Antibody mutations at a helix and loop site of a BlaI/MecI/CopY family regulator

A surface of charged side chains, small residues and exposed loop backbone poses a chemical problem: a binder must replace the water it displaces from polar groups while fitting the nonpolar patches between them. Here an antibody Fv meets such a site on a Streptomyces transcriptional regulator of the BlaI/MecI/CopY family. All structures and outcomes below are computed, and none is measured.

Target: MGAGTPATAVRRGRRRASGALECEVLAALRRAGTPLTPREVQRELPGALTYCTVVIILRRLHGKHMLTRTPRGRGYAYAAV

Starting design: VH: QVQLQESGPGLVKPSETLSLTCTVSGFSIIFIYMHWVRQAPGKGLEWLGVILFSGRTLYNTPFTSRLTISVDTSKNQFSLKLSSVTAADTAVYYCARIYDGYFSHWGQGTLVTVSS VL: EIVLTQSPDFQSVTPKEKVTITCRASQSVDKFLHWYQQKPDQSPKLLIKHASTLASGIPSRFSGSGSGTDFTLTINSLEAEDAATYYCQQSLTILRTFGQGTKLEIK

This is the structural model for those sequences.
């Protein structure tokens, strides 16, 4: 387990269902209470999601109209609706 | 029900370190982000900073060299240290919980006076 | 840093009047703006979230409007208990900022 935040069984267990990962991303956005970039979301998730996976989830949730996004640097920051 | 309680010395001497603790009850701090906000007598609200889930801290610019925010998850507590204080640091200090962008819960606040 | 500027700083008002307080942001904050009421010796209390949504338990005489850079808090038919200081706060960035406050007093 990592220091400060216990590593979940995810790093040694089965992959989480797609809906569970979407819920975790939404929770991270709501805990922050501000739009976050994909890298910031990745840092604030328990577990070991790759950057690419986080980007895919954020784009999917945005496509479902569950997120808004704001230009930030050369990309976007996302917030839960 | 979430309750937030600030504690610490009410009087601090100039040049010393102000140290406060926010004790959270009703929820684990692992599920919420806690912020520090202060208000000098007769003045407005001033955001001080936050500690994130990752352990990263973000501080308001005037305080970056003097402010330390930390968390103790085993005690369900947040702490604030402000070094090298002056009379300008006399204020009511609040811990506050963010939900969905806004401060949903505030402690009652604790007055800290910086005086010889 | 996103600076929030409120107007007016102070207003003396008569009960039953309509009161309007403005908050202008130095850059767009979209709808990530919130309003608080603070009475003497009390913690701030949320009034309006996300520019226009009334917080739970807040009387309907309070309303908020705006997006981007210009926001308004309105009190329709002021009551004596509304004497307080009002603050706007942005949440577009993790680094939060508050407006300087608007103090309302009863004539």
């Amino acid at each position: 387990m990592g220091a400060g935040t216990p590593a979940t069984a995810v790093r040694r267990g089965r992959r989480r269902a797609s809906g569970a990962l979407e819920c975790e991303v939404l929770a991270a956005l709501r805990r922050a209470g501000t739009p976050l970039t994909p890298r910031e979301v990745q840092r604030e998730l328990p577990g070991a999601l790759t950057y690419c996976t986080v980007v895919i989830i954020l784009r999917r949730l945005h496509g479902k109209h569950m997120l808004t996004r704001t230009p930030r640097g050369r990309g976007y920051a996302y917030a839960a609706v | 029900q979430v309750q937030l309680q600030e504690s610490g010395p009410g009087l601090v001497k100039p040049s010393e370190t102000l140290s406060l603790t926010c004790t959270v009850s009703g929820f684990s701090i692992i599920f919420i982000y806690m912020h520090w906000v202060r208000q000098a007598p007769g003045k407005g609200l001033e955001w001080l900073g936050v500690i994130l889930f990752s352990g990263r801290t973000l501080y308001n610019t005037p305080f970056t060299s003097r402010l330390t925010i930390s968390v103790d998850t085993s005690k369900n507590q947040f702490s604030l240290k402000l070094s090298s204080v002056t009379a300008a640091d006399t204020a009511v200090y609040y811990c506050a919980r963010i939900y969905d962008g806004y401060f949903s819960h505030w402690g009652q606040g604790t007055l800290v006076t910086v005086s010889s | 840093e996103i600076v929030l500027t409120q107007s007016p700083d102070f207003q003396s008002v008569t009960p039953k009047e309509k009161v309007t307080i403005t908050c202008r942001a130095s850059q767009s904050v979209d709808k990530f703006l919130h309003w608080y009421q603070q009475k003497p010796d009390q913690s701030p209390k949320l009034l309006i979230k996300h520019a226009s949504t009334l917080a739970s338990g807040i009387p309907s005489r309070f309303s908020g409007s705006g997006s981007g850079t210009d926001f308004t808090l309105t009190i329709n038919s002021l009551e004596a208990e509304d004497a307080a200081t009002y603050y706007c706060q942005q949440s577009l960035t993790i680094l939060r900022t508050f407006g300087q406050g608007t103090k309302l007093e009863i004539k």

Binder residues carry H: (heavy chain) or L: (light chain), and target residues have no prefix. Numbering is sequential along each chain.

In the starting design, which serves as the first lead, H:Tyr33 lies against Arg31 and Ala32 and, like H:Ser54, hydrogen-bonds to Glu44. In CDR-L3, residues L:91 to L:93 form backbone hydrogen bonds with Thr34, while L:Arg96 bonds to the backbone of Ala32 and Gly33.

(1) H:Phe31Trp/L:Phe32Gln/L:Leu92Tyr alters both chains. H:Phe31 grazes Arg31, L:Phe32 rests against Pro35 and Ala79, and L:Leu92 contacts Pro35 and forms a backbone hydrogen bond with Thr34. The mutant comes out behind in the prediction. It cannot be placed reliably on the target, so the loss of an aromatic partner for Pro35 is only one possible cause.

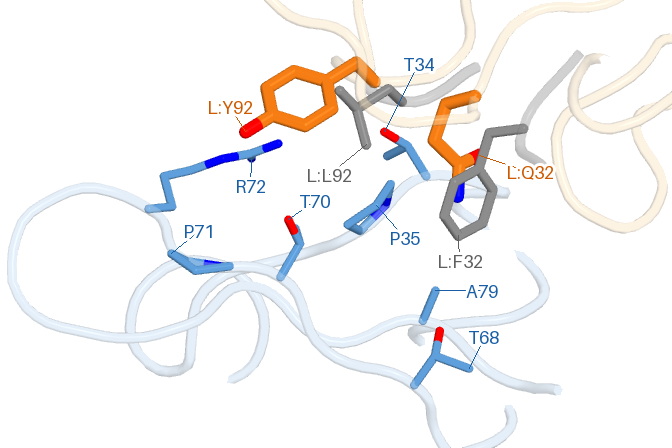
L:Leu92Tyr and L:Phe32Gln near Thr34, Pro35 and Ala79, with old side chains gray, new ones orange and target residues blue. These views use one predicted model apiece and draw its polar contacts as dashes; a bond that most other predictions lack is treated as absent in the text.

(2) In H:Ser54Arg/H:Gly101His, the serine being replaced hydrogen-bonds to Glu44, and the CDR-H3 glycine scarcely reaches Gly33. This pair comes out ahead in the prediction and becomes the current lead. H:His101 lies against Gly33 and Thr34 and bonds to their backbone, H:Arg54 meets Pro46, and H:Arg56 gains a salt bridge with Glu44. These contacts plausibly outweigh the serine's lost bonds, though the two mutations' shares are unknown.

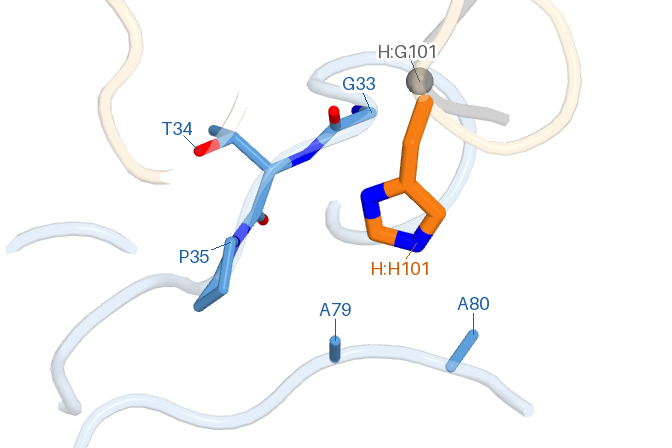
H:Gly101His beside Gly33, Thr34 and Pro35.

(3) H:Ile29Val/H:Met34Ile/H:Phe53Thr changes two CDR-H1 residues without stable target contacts, and a CDR-H2 phenylalanine that covers Leu45 and Pro46 and has a backbone hydrogen bond with Glu44. The mutant comes out about level and is not kept. H:Thr53 only brushes Arg31 and Glu44, and the other two still make no lasting contact, suggesting that the ring is dispensable.

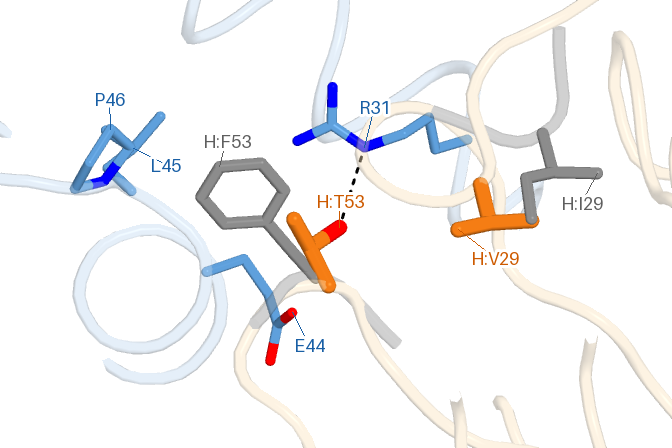
H:Phe53Thr and H:Ile29Val, with Arg31, Glu44, Leu45 and Pro46.

(4) L:Phe32Tyr adds a hydroxyl to the CDR-L1 ring that sits against Pro35. The prediction is essentially unchanged, and the current lead stands. Tyrosine keeps the proline contact, as expected of a similar ring, and a new contact between H:Ile98 and Gly33 brings no evident advantage.

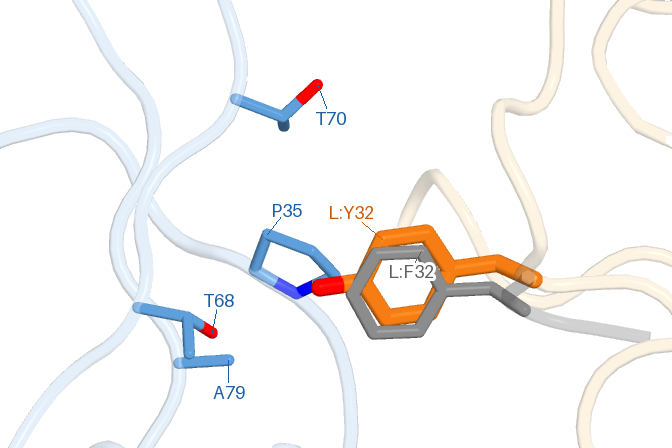
L:Phe32Tyr near Pro35, Thr68, Thr70 and Ala79.

(5) H:Tyr33Phe/H:Arg54Leu/H:Arg56Leu makes three side chains nonpolar. H:Tyr33 bonds to Arg31 and Glu44 and contacts Ala32, H:Arg54 touches Pro46, and H:Arg56 pairs with Glu44 while lying against Arg43. In the prediction the mutant comes out far behind, with no dependable model of the complex. Removing two polar partners of the Glu44 carboxylate at once is a likely cause.

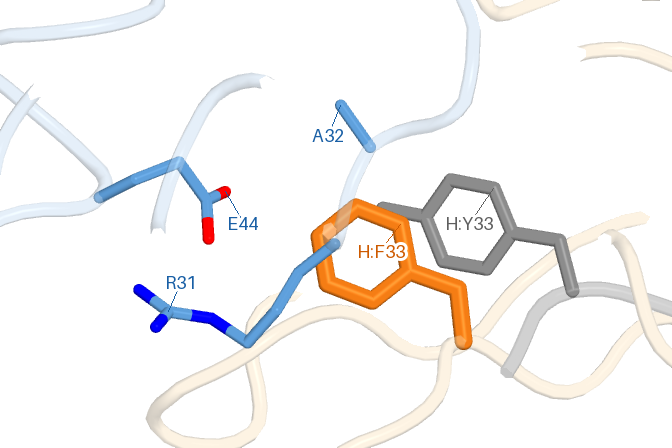
H:Tyr33Phe with Arg31, Ala32 and Glu44.

(6) H:His101Gln replaces only the histidine that covers Gly33 and Thr34 and bonds to their backbone. Glutamine comes out behind in the prediction, and the binder's placement becomes uncertain. Since an amide can also hydrogen-bond, the flat, compact shape of the imidazole probably matters against this loop.

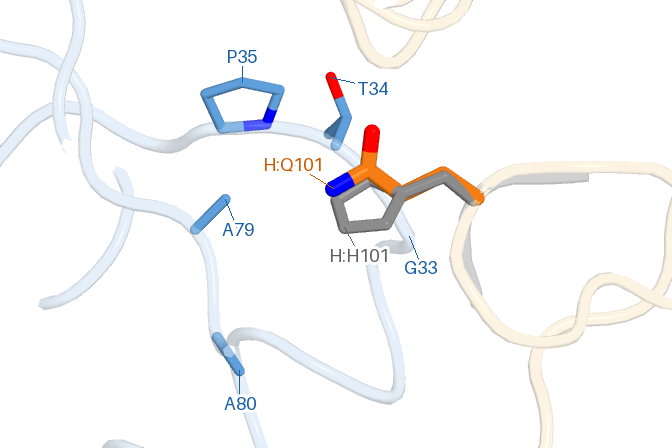
H:His101Gln next to Gly33, Thr34 and Pro35.

(7) H:Phe31Tyr/H:Tyr33Arg/H:Arg56Ser changes the phenylalanine that skims Arg31, the tyrosine bonded to Arg31 and Glu44, and the arginine paired with Glu44. The prediction puts it far behind the current lead. No trustworthy arrangement emerges, but both of these Glu44 partners are again replaced, and a positive charge at H:33 may be repelled by Arg31.

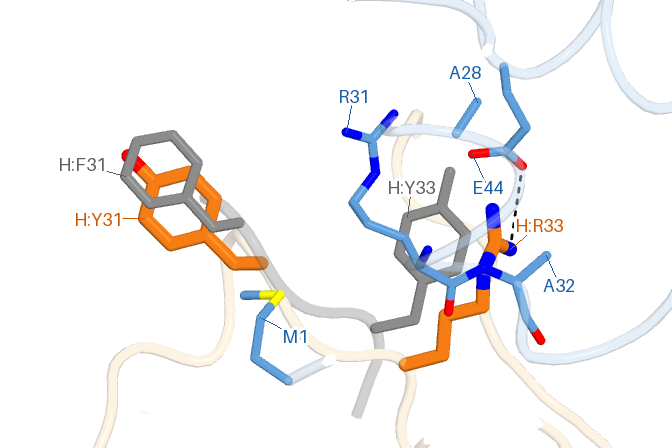
H:Tyr33Arg and H:Phe31Tyr near Arg31, Ala32 and Glu44.

(8) H:Phe53Thr, now alone, removes the ring lying over Leu45 and Pro46. It comes out roughly even with the current lead and is not adopted. Threonine makes only glancing contact with Arg31 and Glu44, which supports the inference that the ring gives little net benefit.

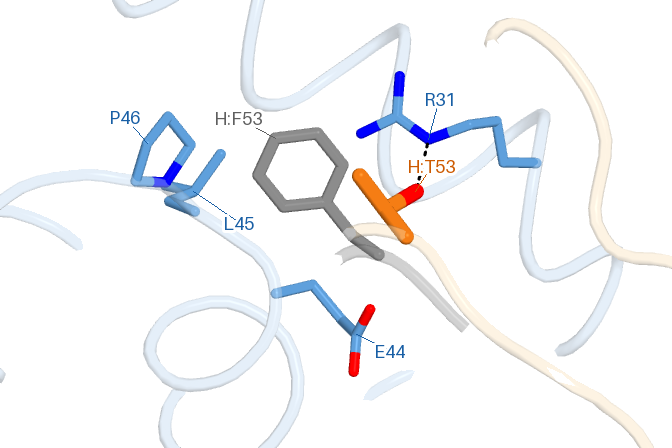
H:Phe53Thr among Arg31, Glu44, Leu45 and Pro46.

(9) H:Ile30Tyr/L:Phe32Tyr replaces an isoleucine at the fringe of Arg31 and the ring against Pro35. The result is a near tie in the prediction, so the current lead remains. H:Tyr30 finds no stable contact, L:Tyr32 keeps Pro35, and H:Phe53 loses Pro46. Position H:30 appears peripheral.

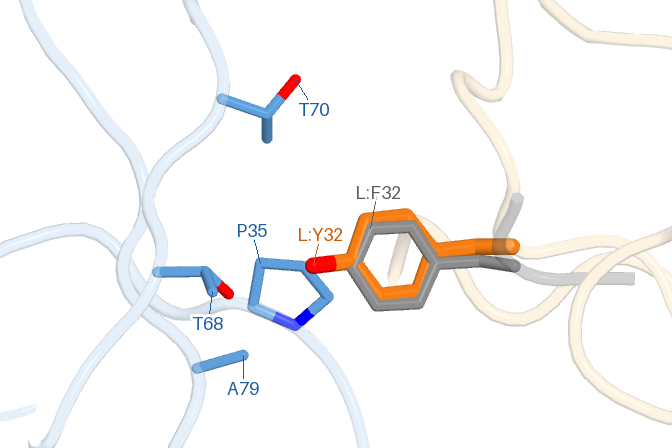
L:Phe32Tyr with Pro35, Thr68, Thr70 and Ala79.

(10) H:Phe31Asn/H:Phe53Thr/L:Phe32Tyr exchanges three phenylalanines, which respectively graze Arg31, lie along Glu44 to Pro46, and contact Pro35. The combination comes out ahead in the prediction and is carried forward. H:Asn31 still only grazes Arg31, H:Thr53 settles against that arginine, and L:Tyr32 adds Ala79 and a hydrogen bond to Thr68, while H:Arg54 loses Pro46. Because the threonine and tyrosine are each neutral alone, the gain may come from the asparagine or from the mutations acting together.

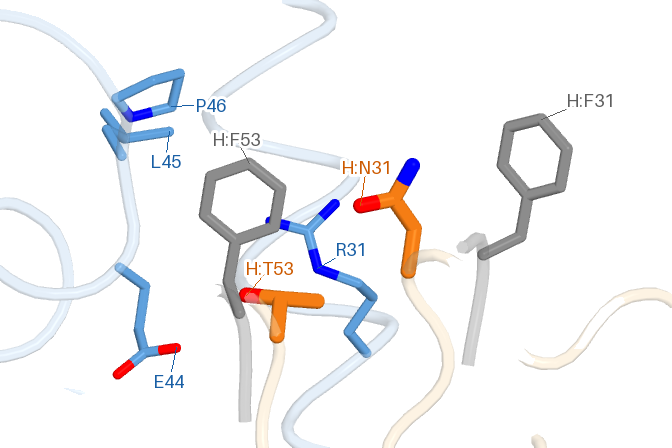
H:Phe53Thr and H:Phe31Asn near Arg31, Glu44 and Pro46.

(11) H:Thr53Trp/L:Tyr32Trp enlarges the threonine against Arg31 and the tyrosine that contacts Pro35 and Ala79 and bonds to Thr68. This mutant comes out behind in the prediction. H:Trp53 spreads over Arg31, Glu44, Leu45 and Pro46, while L:Trp32 keeps its nonpolar contacts but loses the Thr68 bond. That loss, or the cost of shielding charged groups from water, may outweigh the broader contact.

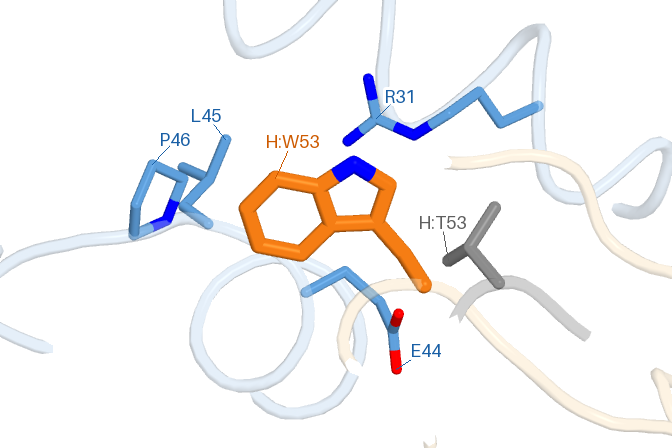
H:Thr53Trp with Arg31, Glu44, Leu45 and Pro46.

(12) H:Tyr33Phe/H:Arg54Leu/L:Ser91Thr involves residues that hydrogen-bond to Glu44, the Leu45 backbone and Thr34, respectively. The prediction places it behind the current lead. H:Phe33 retains Arg31 and Ala32 but loses Glu44, which H:Leu52 now contacts. H:Leu54 has no lasting partner, and L:Thr91 preserves the backbone bond with Thr34. The two missing heavy-chain hydrogen bonds are the likeliest explanation.

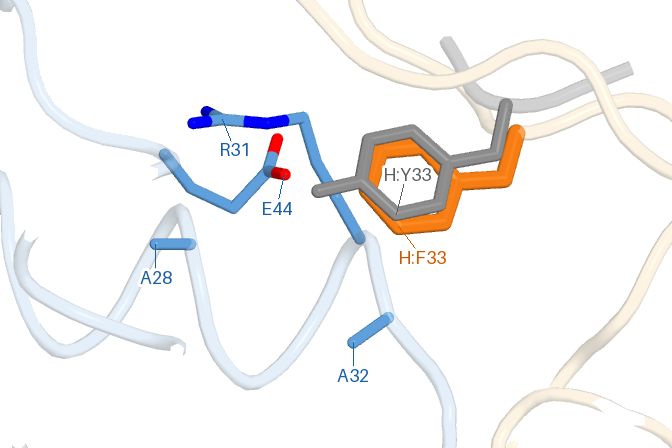
H:Tyr33Phe near Ala28, Arg31, Ala32 and Glu44.

(13) H:Leu52Met changes a CDR-H2 residue in marginal contact with Glu44. Methionine comes out ahead in the prediction and joins the current lead. Its contact is just as marginal, and H:Arg54 loses its bond to the Leu45 backbone, so the contacts do not explain the gain.

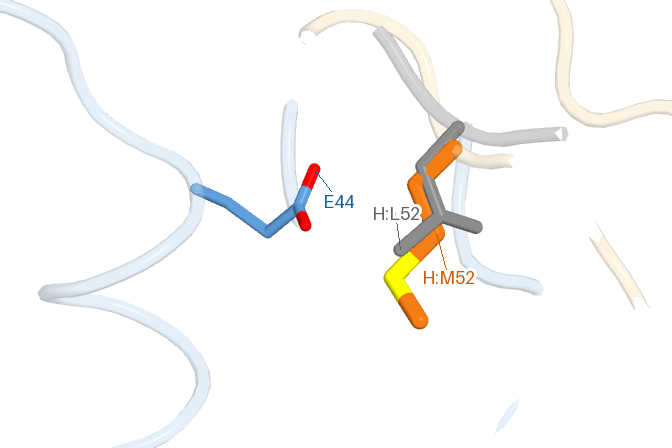
H:Leu52Met beside Glu44.

(14) H:Arg56His/H:His101Leu/L:Leu92Ile replaces the arginine that meets Arg43 and Glu44, the histidine on Gly33 and Thr34, and a leucine with backbone bonds to Thr34 and Arg72. In the prediction it comes out behind. H:His56 keeps Arg43 without the salt bridge, and H:Leu101 touches Gly33 without a hydrogen bond. L:Ile92 retains both bonds. The polar losses probably outweigh new contacts of H:Arg54 with Glu44 and L:Arg96 with Thr34.

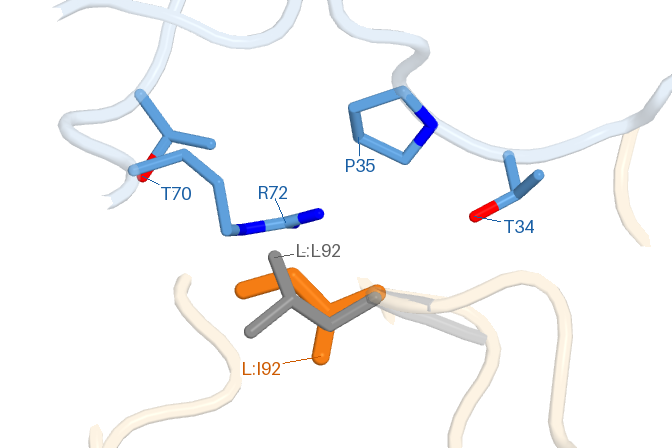
L:Leu92Ile near Thr34, Pro35, Thr70 and Arg72.

(15) H:Ile32Ala/H:Ile98Pro/H:Tyr99Gly shrinks one CDR-H1 and two CDR-H3 residues, of which only H:Ile98 reaches the target, faintly, at Gly33. The mutant comes out ahead in the prediction and takes over as the current lead. H:Pro98 fits against Gly33, while H:Ala32 and H:Gly99 brush Arg31 and Gly33, respectively. H:Tyr33 gains a backbone-to-backbone bond with Arg31, H:Arg54 contacts Glu44, and L:Asp30 bonds to Thr70. The H:Arg56 salt bridge and the bond from L:Arg96 to Ala32 disappear. Less bulk and altered loop shape may let the binder seat more closely, though no single mutation can be credited.

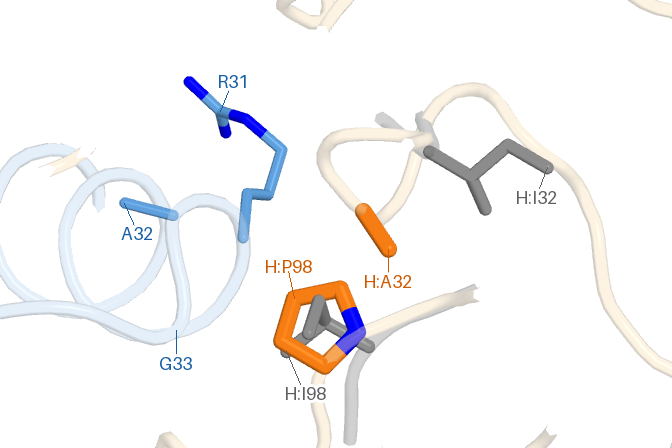
H:Ile98Pro and H:Ile32Ala with Arg31, Ala32 and Gly33.

(16) H:Tyr33His/H:Arg54Pro/H:Arg56Leu changes the tyrosine spanning Arg31, Ala32 and Glu44, together with two arginines. H:Arg54 bonds to the Arg43 backbone and contacts Glu44 and Pro46, and H:Arg56 lies against Arg43. The mutant comes out far behind in the prediction, and its docking is unresolved. Histidine may be too short to reach Glu44, and proline may distort CDR-H2.

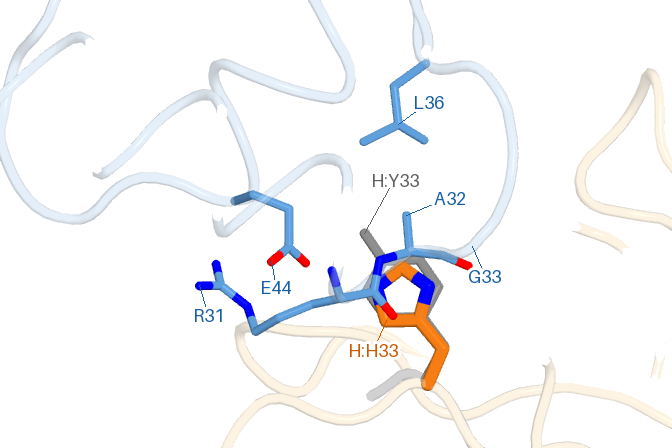
H:Tyr33His, overlaid on the earlier design's pose, near Arg31, Ala32 and Glu44.

The best design overall is mutant 15, which comes out far ahead of the start in the prediction and has a confidently modelled interface. It carries H:Phe31Asn/H:Ile32Ala/H:Leu52Met/H:Phe53Thr/H:Ser54Arg/H:Ile98Pro/H:Tyr99Gly/H:Gly101His/L:Phe32Tyr.

Final design: VH: QVQLQESGPGLVKPSETLSLTCTVSGFSIINAYMHWVRQAPGKGLEWLGVIMTRGRTLYNTPFTSRLTISVDTSKNQFSLKLSSVTAADTAVYYCARPGDHYFSHWGQGTLVTVSS VL: EIVLTQSPDFQSVTPKEKVTITCRASQSVDKYLHWYQQKPDQSPKLLIKHASTLASGIPSRFSGSGSGTDFTLTINSLEAEDAATYYCQQSLTILRTFGQGTKLEIK

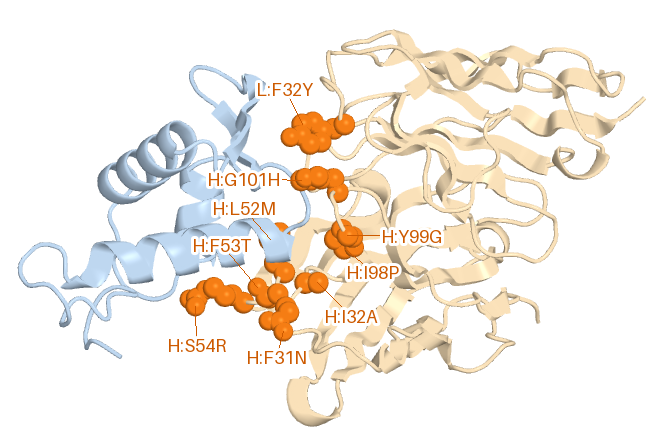
The final complex, with the target pale blue, the binder pale orange and side chains that differ from the start as orange spheres.

At the target's helices, the predictions favor side chains that combine close contact with hydrogen bonding: tyrosine at H:33, bridging Arg31 and Glu44, and arginines at H:54 and H:56, despite the like charge of Arg43. Threonine suffices at H:53, where it finally bonds to Arg31 and Glu44, and methionine is preferred to leucine at H:52 for unclear reasons.

Along the loop from Gly33 to Pro35, they favor histidine at H:101, phenylalanine or tyrosine at L:32, and, as a group, smaller residues at H:32, H:98 and H:99. CDR-L3 holds this loop largely through backbone hydrogen bonds, which survive conservative mutations at L:91 and L:92.

The predictions argue against glutamine at H:101, paired tryptophans at H:53 and L:32, and trading polar contacts for purely nonpolar ones. Above all they disfavor replacing H:Tyr33 and H:Arg56 together, a feature of every large setback, although neither residue is ever changed alone.